# Mutations in a minibinder for a UBC core domain-containing protein

Target, a eukaryotic UBC core domain-containing protein: MRHWTGTIIGPPNTVHDGRIYTLKIYCDENYPNKPPQVRFETRVAMNGVSDTGVVDLQRFPLLASWNREDTMEKVLVVLRREMASPANRKLPQPQEGTIY

Starting binder: SKAEREREKRILKRFKNHLKKLMKEEVKKAPKSLRKEIEKVFKAVFKEIDKLMEGVLSGKIKYSDLEPLFAFITKGGESKKKAKDLLKKNQ

Modelled complex:
């Protein structure tokens, strides 16, 4: 299968707290040598995510130097951790549960 | 606090409802021969989440120990495995 679904529950003590995010992850023949394409389906405001939900992995230091041992699960873990960073933890959010 | 634990239980309830939606989608896509197995796996996961909800509400389980459940790739079996692993660690 080329397509995967990811789930993130927003970390505590952030504006994301308790929100459920669905993501779509696309892998082609270059994966895992190259990172997957990742997009939020559930709307989110956070650094590194475009206004159409596309995740720019280069904006995340732990993902920017992708190696073949990295996983789609690590991408989700890193994204969730970044929701709690100072830049993102209080950033005004779109209406909970809305999608692109 | 007690109010925080109630909130945390409600988040787990919403998570369970999200997984029910995912199960329905997976069953629709699956070959007929696998549908019962998929439903069986998800039902086991729902039971485990119910235990986590009770444990969190009573204070027996720290919500923060459930962090590995909160960022994952789905097909239903992955959620069951993580919940089982966490329950073993907390019991």
């Amino acid at each position: 299968m080329r397509h995967w679904t990811g789930t993130i529950i927003g970390p505590p003590n952030t504006v994301h707290d308790g929100r459920i995010y669905t993501l779509k992850i696309y892998c082609d023949e270059n994966y895992p040598n190259k990172p997957p394409q990742v997009r939020f389906e559930t709307r989110v405001a956070m650094n590194g995510v475009s206004d159409t939900g596309v995740v720019d992995l280069q904006r995340f230091p732990l993902l920017a130097s992708w190696n073949r041992e990295d996983t789609m699960e690590k991408v989700l873990v890193v994204l969730r951790r970044e929701m709690a960073s100072p830049a993102n933890r209080k950033l005004p959010q779109p209406q909970e549960g809305t999608i692109y | 606090s007690k109010a925080e634990r109630e909130r945390e239980k409600r988040i787990l309830k919403r998570f369970k409802n999200h997984l029910k939606k995912l199960m329905k989608e997976e069953v629709k896509k699956a070959p007929k021969s696998l549908r019962k197995e998929i439903e069986k796996v998800f039902k086991a996961v729902f039971k485990e989440i119910d235990k986590l909800m009770e444990g969190v509400l009573s204070g027996k389980i720290k919500y923060s120990d459930l962090e590995p459940l909160f960022a994952f790739i789905t097909k239903g079996g992955e959620s069951k495995k993580k919940a089982k692993d966490l329950l073993k660690k907390n019991q």

The structures and effects described here are a model's predictions, and none has been verified by experiment.

## Step 1: aspartate in place of Arg7

Arg7, in the binder's first helix, forms a salt bridge with target Asp17. What's the binding verdict on aspartate here?

Prediction: Unfavorable, with weaker binding. The model finds no reliable pose, perhaps because the starting design depends on that bridge. Arg7 stays.

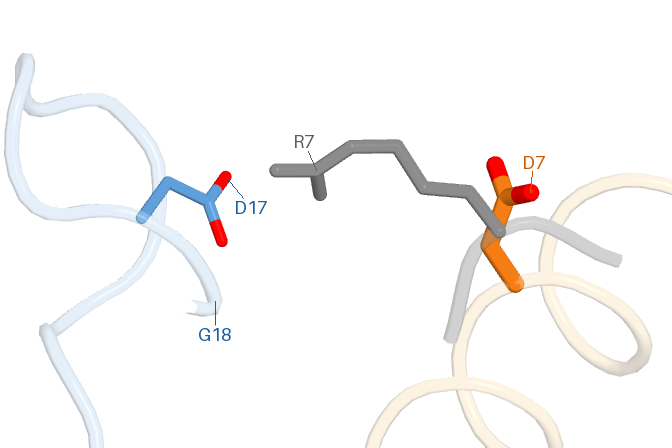
Aspartate in place of Arg7 near target Asp17 and Gly18, with the old side chain gray, the new one orange and target residues blue. Only one of the repeated predictions is pictured each time, with dashes for its possible hydrogen bonds; the text goes by what most predictions agree on, which may be fewer bonds.

## Step 2: leucine in place of Glu67, valine in place of Ile73

The binder's loop residue Glu67 pairs with target Arg80, and its strand residue Ile73 rests against target Trp4, Met72 and Leu76. Might these mutations make it a weaker binder?

Prediction: Yes, weaker, so neither is kept. The pose shifts, Leu67 only grazes target Glu73 and Val77, and Val73 retains just Trp4. Losing the salt bridge, the hydrophobic contact or both could be responsible.

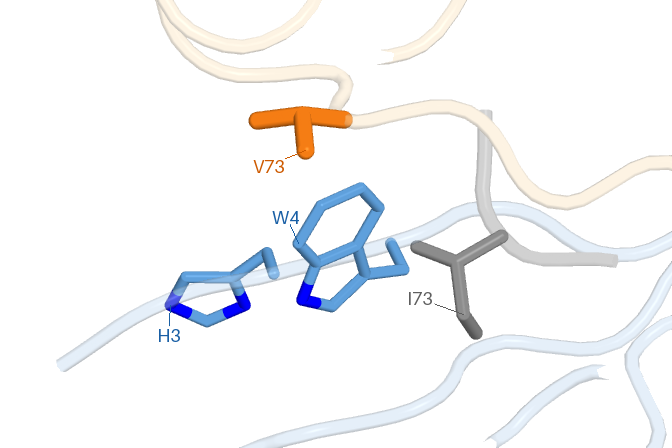
Valine in place of Ile73 by target His3 and Trp4, with the old binder overlaid on the new pose.

## Step 3: tryptophan in place of Arg7

Binder Arg7 offers a positive charge to target Asp17. Should I prioritize tryptophan here?

Prediction: No, binding falls sharply, and Arg7 stays. No dependable pose emerges. A bulky neutral ring cannot replace the salt bridge, which may be part of the cause.

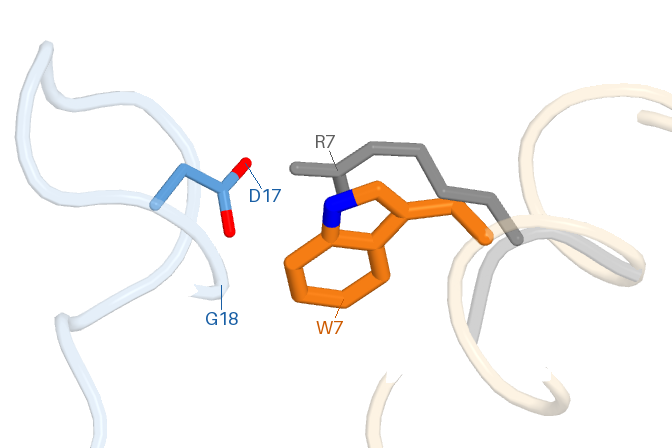
Tryptophan in place of Arg7, near target Asp17 and Gly18.

## Step 4: tryptophan in place of Arg14, alanine in place of Phe70

Arg14, in the binder's first helix, pairs with target Glu96 and hydrogen-bonds to the backbone of target Gly18. Binder Phe70 lies against target Ile9 and Arg80, sharing a backbone hydrogen bond with Ile9. Good idea or bad idea for binding?

Prediction: Bad idea; binding drops steeply, and both are discarded. The model cannot place the binder with confidence. Losing arginine's polar bonds is a plausible cause, but neither mutation is tested alone.

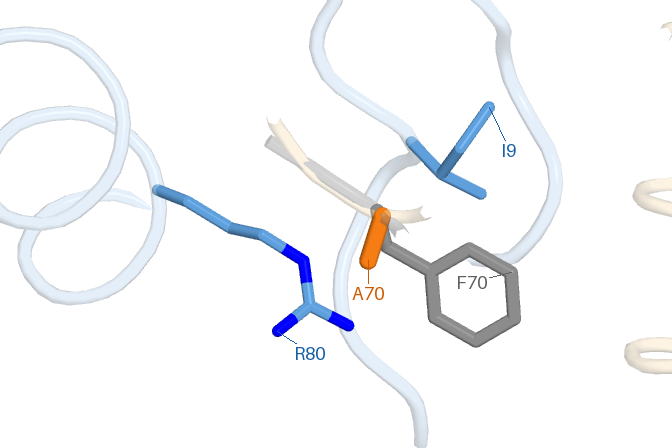
Alanine in place of Phe70, near target Ile9 and Arg80.

## Step 5: glutamine in place of Arg7, serine in place of Ala71

Binder Arg7 bridges to target Asp17, while the strand's Ala71 nestles against target Leu76 and Val77. If these mutations were made, would binding suffer?

Prediction: Yes, it would, so the starting design remains. Gln7 has no lasting partner, and Ser71 keeps alanine's contacts. The missing bridge may matter, as may a hydroxyl among hydrophobic side chains.

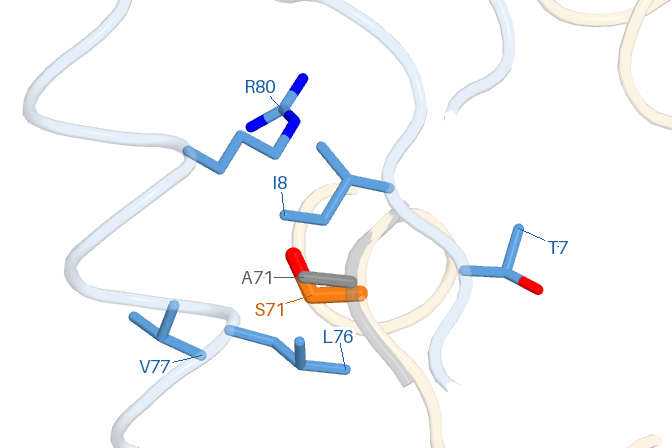
Serine in place of Ala71, near target Leu76, Val77 and Arg80.

## Step 6: serine in place of Phe70, methionine in place of Phe72

These binder strand residues lie against target Ile9 and Thr7, respectively, and form backbone hydrogen bonds with them. Phe70 also touches target Arg80. Does the pair improve recognition of the target?

Prediction: No; recognition is about the same, and neither is adopted. Both backbone bonds survive, Ser70 still meets Arg80, and binder Phe15 gains contact with Thr7. Backbone pairing seems more important here than the rings.

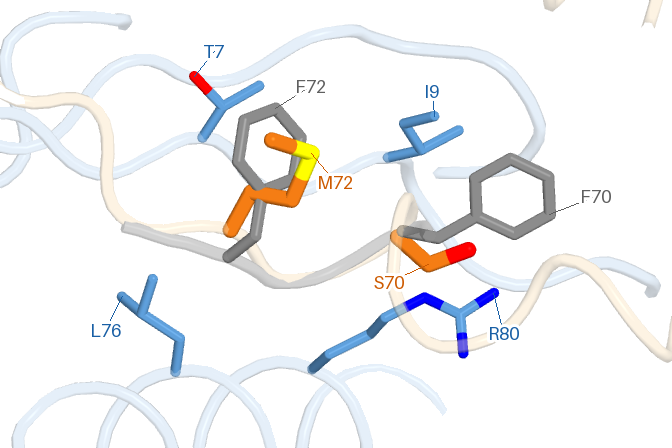
Serine in place of Phe70 and methionine in place of Phe72, near target Thr7, Ile9 and Arg80.

## Step 7: tyrosine in place of Phe70, arginine in place of Lys82

Binder Phe70 contacts target Ile9 and Arg80. Lys82, in the binder's third helix, pairs with target Glu73. What's the binding verdict?

Prediction: Favorable, with stronger binding, and both mutations enter the working design. The pose shifts: Tyr70 meets target Glu73 and Leu76, and Arg82 lies against target Trp4. Binder Pro68 and Leu69 take over Arg80 and Ile9, respectively, while Glu67 loses its salt bridge. The gain may come from this overall reseating.

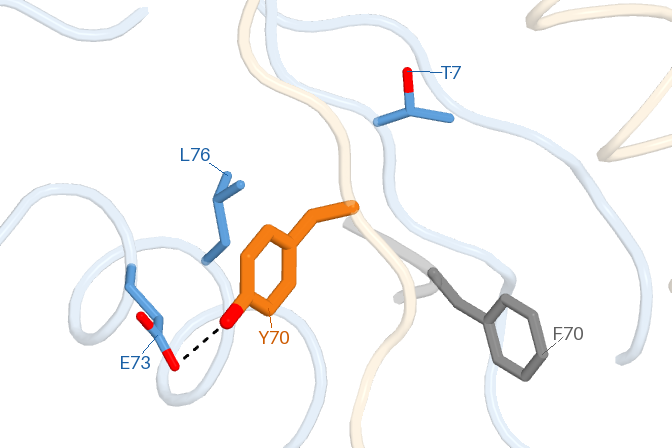
Tyrosine in place of Phe70 by target Thr7, Glu73 and Leu76, with the old binder overlaid on the new pose.

## Step 8: valine in place of Leu69, asparagine in place of Ile73

In the working design's strand, Leu69 touches target Ile9 and Ile73 pairs with the backbone of target Thr5. Might these mutations weaken binding?

Prediction: Not weaker; much stronger, in fact, and both are carried forward. Val69 fits against target Ile8, Leu76 and Arg80, and Asn73 against target Trp4. Binder Glu67 regains its bridge to Arg80, and Leu66 hydrogen-bonds to that arginine through its backbone. Tyr70 leaves target Glu73 and Leu76. Valine's compact, strand-favoring shape may help, though the credit cannot be divided.

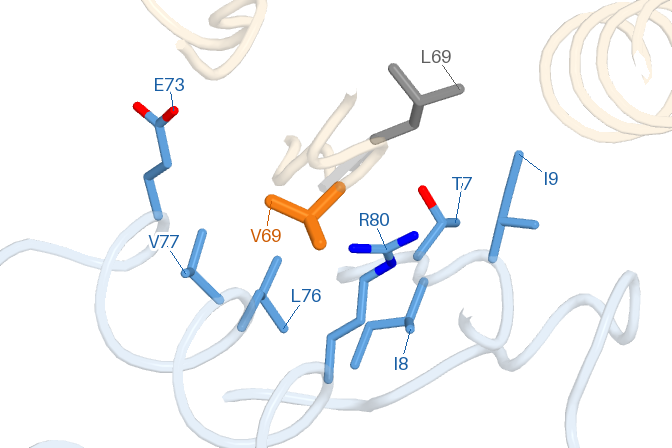
Valine in place of Leu69, near target Ile8, Leu76 and Arg80.

## Step 9: proline in place of Lys75

Lys75, in the loop after the binder's strand, touches target His3. Should I prioritize proline here?

Prediction: Yes; binding rises, and Pro75 joins the working design. It makes no persistent target contact, so contacts do not explain the gain. Proline may stiffen the loop in a useful shape.

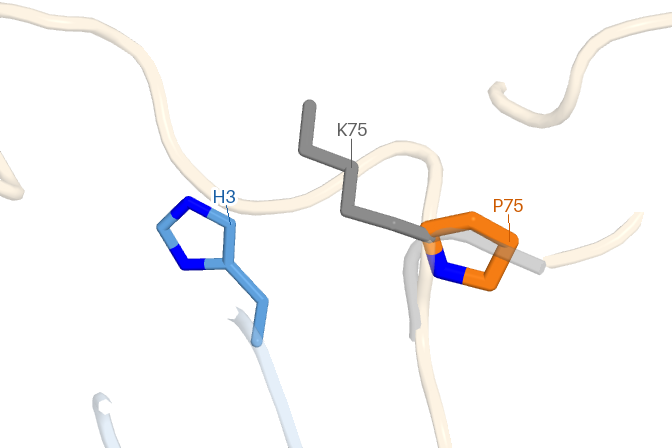
Proline in place of Lys75, near target His3.

## Step 10: tyrosine in place of Phe72, alanine in place of Thr74

Binder Phe72 now pairs with the backbone of target Thr5. Loop residue Thr74 hydrogen-bonds to Thr5 and to the backbone of target His3. Good idea or bad idea?

Prediction: Neither, really. Binding holds steady, and the working design stands. Tyr72 preserves the backbone pairing while Ala74 loses its hold, suggesting that the bonds just past the strand are dispensable.

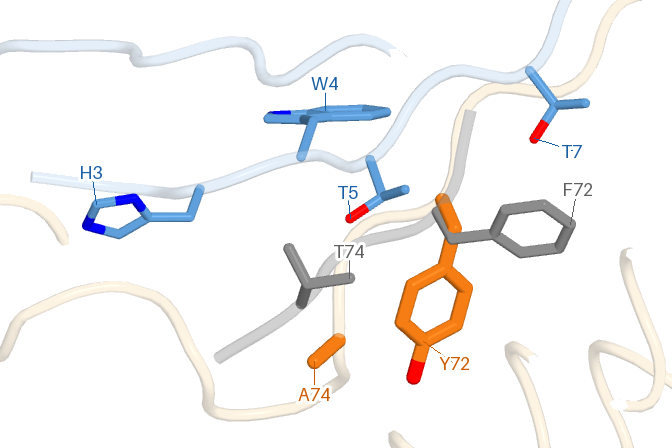
Tyrosine in place of Phe72 and alanine in place of Thr74, near target His3 and Thr5.

## Step 11: leucine in place of Phe15

From the binder's first helix, Phe15 covers target Thr7, Ile9 and Ile20. With leucine here, would binding suffer?

Prediction: No, it would hold about steady; Phe15 is retained. Leu15 reaches only Ile9, so a smaller hydrophobic side chain appears sufficient.

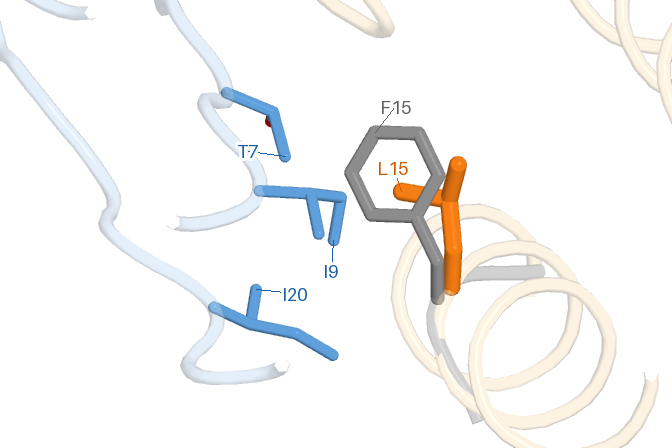
Leucine in place of Phe15, near target Thr7, Ile9 and Ile20.

## Step 12: glutamate in place of Arg7

Binder Arg7 still forms its salt bridge with target Asp17. Does glutamate improve recognition?

Prediction: No; recognition is essentially unaffected, and Arg7 stays. Glu7 finds no stable partner. Given the earlier losses at this position, the reseated strand may have made the bridge less necessary.

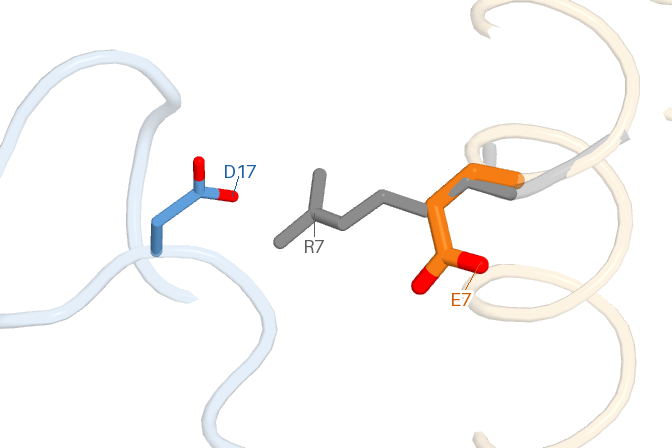
Glutamate in place of Arg7, near target Asp17.

## Step 13: glutamate in place of Tyr63

Tyr63, in a binder loop, leans on target Pro12. What's the binding verdict on glutamate?

Prediction: Unfavorable, with far weaker binding, so Tyr63 stays. Glu63 still touches Pro12, but a carboxylate probably suits that nonpolar ring less well than an aromatic face does. Binder Glu78 also comes near the like-charged target Glu41.

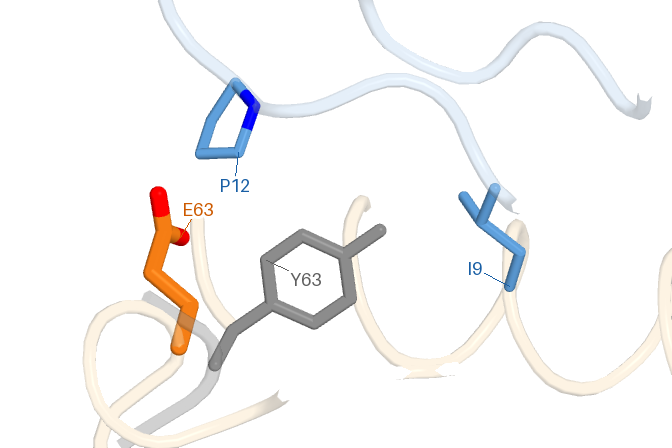
Glutamate in place of Tyr63, near target Ile9 and Pro12.

## Step 14: lysine in place of Asn73, arginine in place of Lys89

Binder Asn73 touches target Trp4 and hydrogen-bonds to the backbone of target His3. Lys89, near the binder's end, has no regular partner. Might this pair weaken binding?

Prediction: Not weaker, just about equivalent, and neither is kept. Lys73 holds Trp4 without the hydrogen bond, and Arg89 approaches the like-charged target Arg2. Both changes seem tolerable.

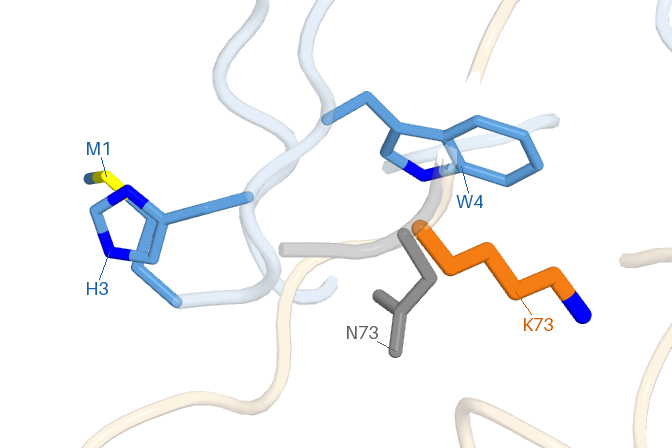
Lysine in place of Asn73, near target Met1, His3 and Trp4.

## Step 15: phenylalanine in place of Glu67, glycine in place of Ala71

Binder Glu67 touches target Val77 and forms salt bridges with target Arg80 and Arg81. Binder Ala71 sits against target Trp4. Should I prioritize this pair?

Prediction: No, deprioritize it; binding falls sharply. Phe67 keeps the same neighbors but cannot balance their charge, and Gly71 only brushes Trp4 and its surroundings. Lost charge pairing and a looser strand could both contribute.

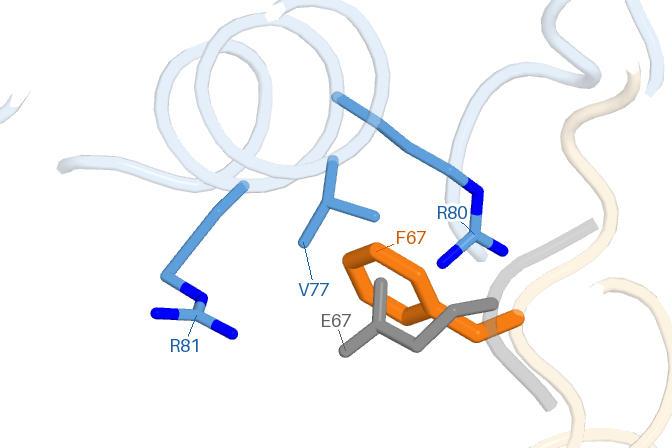
Phenylalanine in place of Glu67, near target Val77, Arg80 and Arg81.

## Step 16: isoleucine in place of Val69, proline in place of Thr74

Binder Val69 contacts target Ile8, Leu76 and Arg80, while Thr74 hydrogen-bonds to target His3 and Thr5. Good idea or bad idea?

Prediction: Neither; binding holds steady, and the pair is set aside. Ile69 also reaches target Glu73 and Val77, while Pro74 only skims His3. Isoleucine shares valine's beta branching and may serve equally well, though opposing effects could be cancelling.

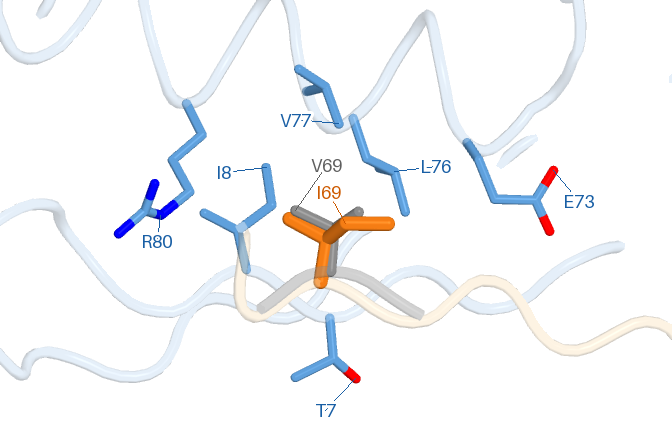
Isoleucine in place of Val69, near target Ile8, Leu76, Val77 and Arg80.

## Step 17: proline in place of Phe15, valine in place of Glu67

Binder Phe15 covers target Thr7, Ile9 and Ile20, and Glu67 pairs with target Arg80 and Arg81. Would binding suffer?

Prediction: Yes, severely, and both are dropped. No trustworthy pose is found. Proline probably disrupts the helix, and valine cannot form salt bridges; either could be decisive.

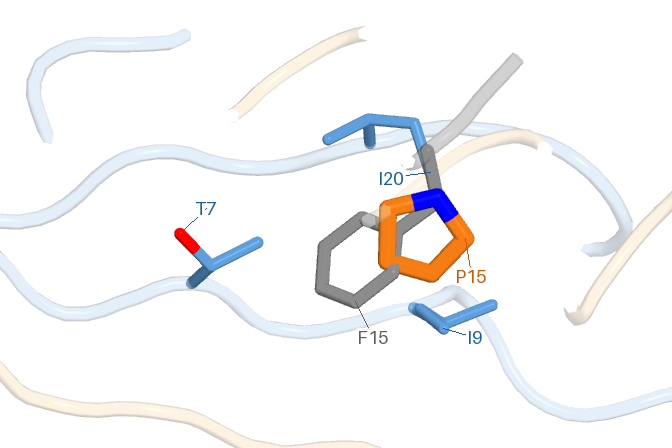
Proline in place of Phe15, near target Thr7, Ile9 and Ile20.

## Step 18: leucine in place of Val69, phenylalanine in place of Tyr70

Binder Val69 fits against target Ile8, Leu76 and Arg80, and Tyr70 hydrogen-bonds through its backbone to target Thr7. Does restoring the original residues improve recognition?

Prediction: No, recognition worsens, so Val69 and Tyr70 stay. Leu69 trades Arg80 for target Val77, Phe70 keeps only part of the bonding to Thr7, and binder Glu67 loses its bridge to Arg80. Leucine's shape may fit less well, but its effect is not isolated.

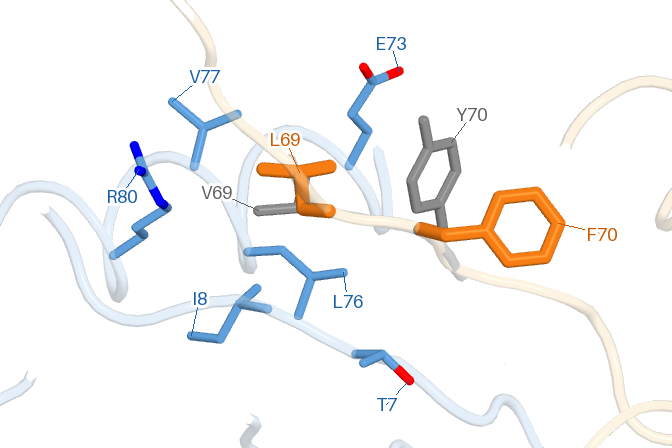
Leucine in place of Val69 and phenylalanine in place of Tyr70, near target Thr7, Ile8, Leu76 and Arg80.

## Step 19: aspartate in place of Leu66, leucine in place of Phe72

The backbone of binder Leu66 hydrogen-bonds to target Arg80, and that of Phe72 to target Thr5. What's the binding verdict?

Prediction: Unfavorable, with much weaker binding; neither is kept. The pose shifts, Asp66 loses steady contact, and Leu72 hardly reaches Thr5. Since both lost bonds use the backbone, the new side chains probably act by displacing the loop or strand.

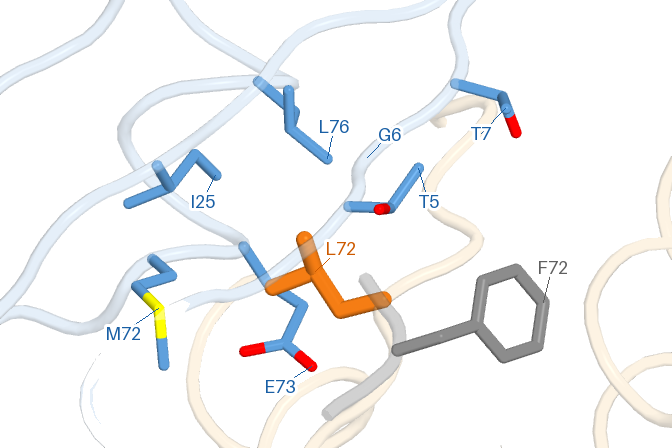
Leucine in place of Phe72, near target Thr5, Thr7 and Leu76.

## The final design

The best design is the one reached at step 9, with Val69, Tyr70, Asn73, Pro75 and Arg82. It has a confidently modelled interface and is predicted to bind far better than the start.

Final binder: SKAEREREKRILKRFKNHLKKLMKEEVKKAPKSLRKEIEKVFKAVFKEIDKLMEGVLSGKIKYSDLEPVYAFNTPGGESKKRAKDLLKKNQ

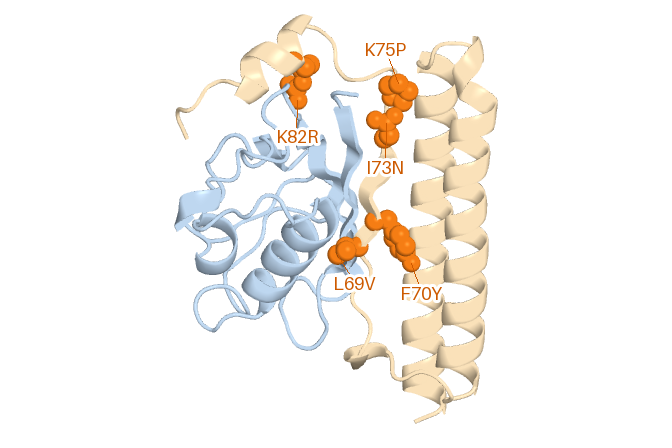
The final complex, with the target pale blue, the binder pale orange and side chains that differ from the start as orange spheres.

## What does this target want from a binder?

The predictions favor a strand paired along the target's exposed strand edge, with binder Pro68, Tyr70 and Phe72 opposite target Ile9, Thr7 and Thr5. Beside that pairing, they favor valine or isoleucine at binder position 69 against target Ile8 and Leu76, alanine at 71 against target Trp4, glutamate at 67 for target Arg80 and Arg81, and tyrosine at 63 over target Pro12. Proline at 75 appears to help indirectly.

In the binder's first helix, the favored residues are phenylalanine or leucine at 15 for target Ile9 and, less certainly, arginine at 14 near target Gly18. Arg7 seems important in the starting design but replaceable later. Binder positions 73 and 74 tolerate some variety.

The predictions argue against glutamate at 63. From paired mutations alone, they also caution against a nonpolar residue at 67, proline at 15, glycine at 71 and aspartate at 66 combined with leucine at 72.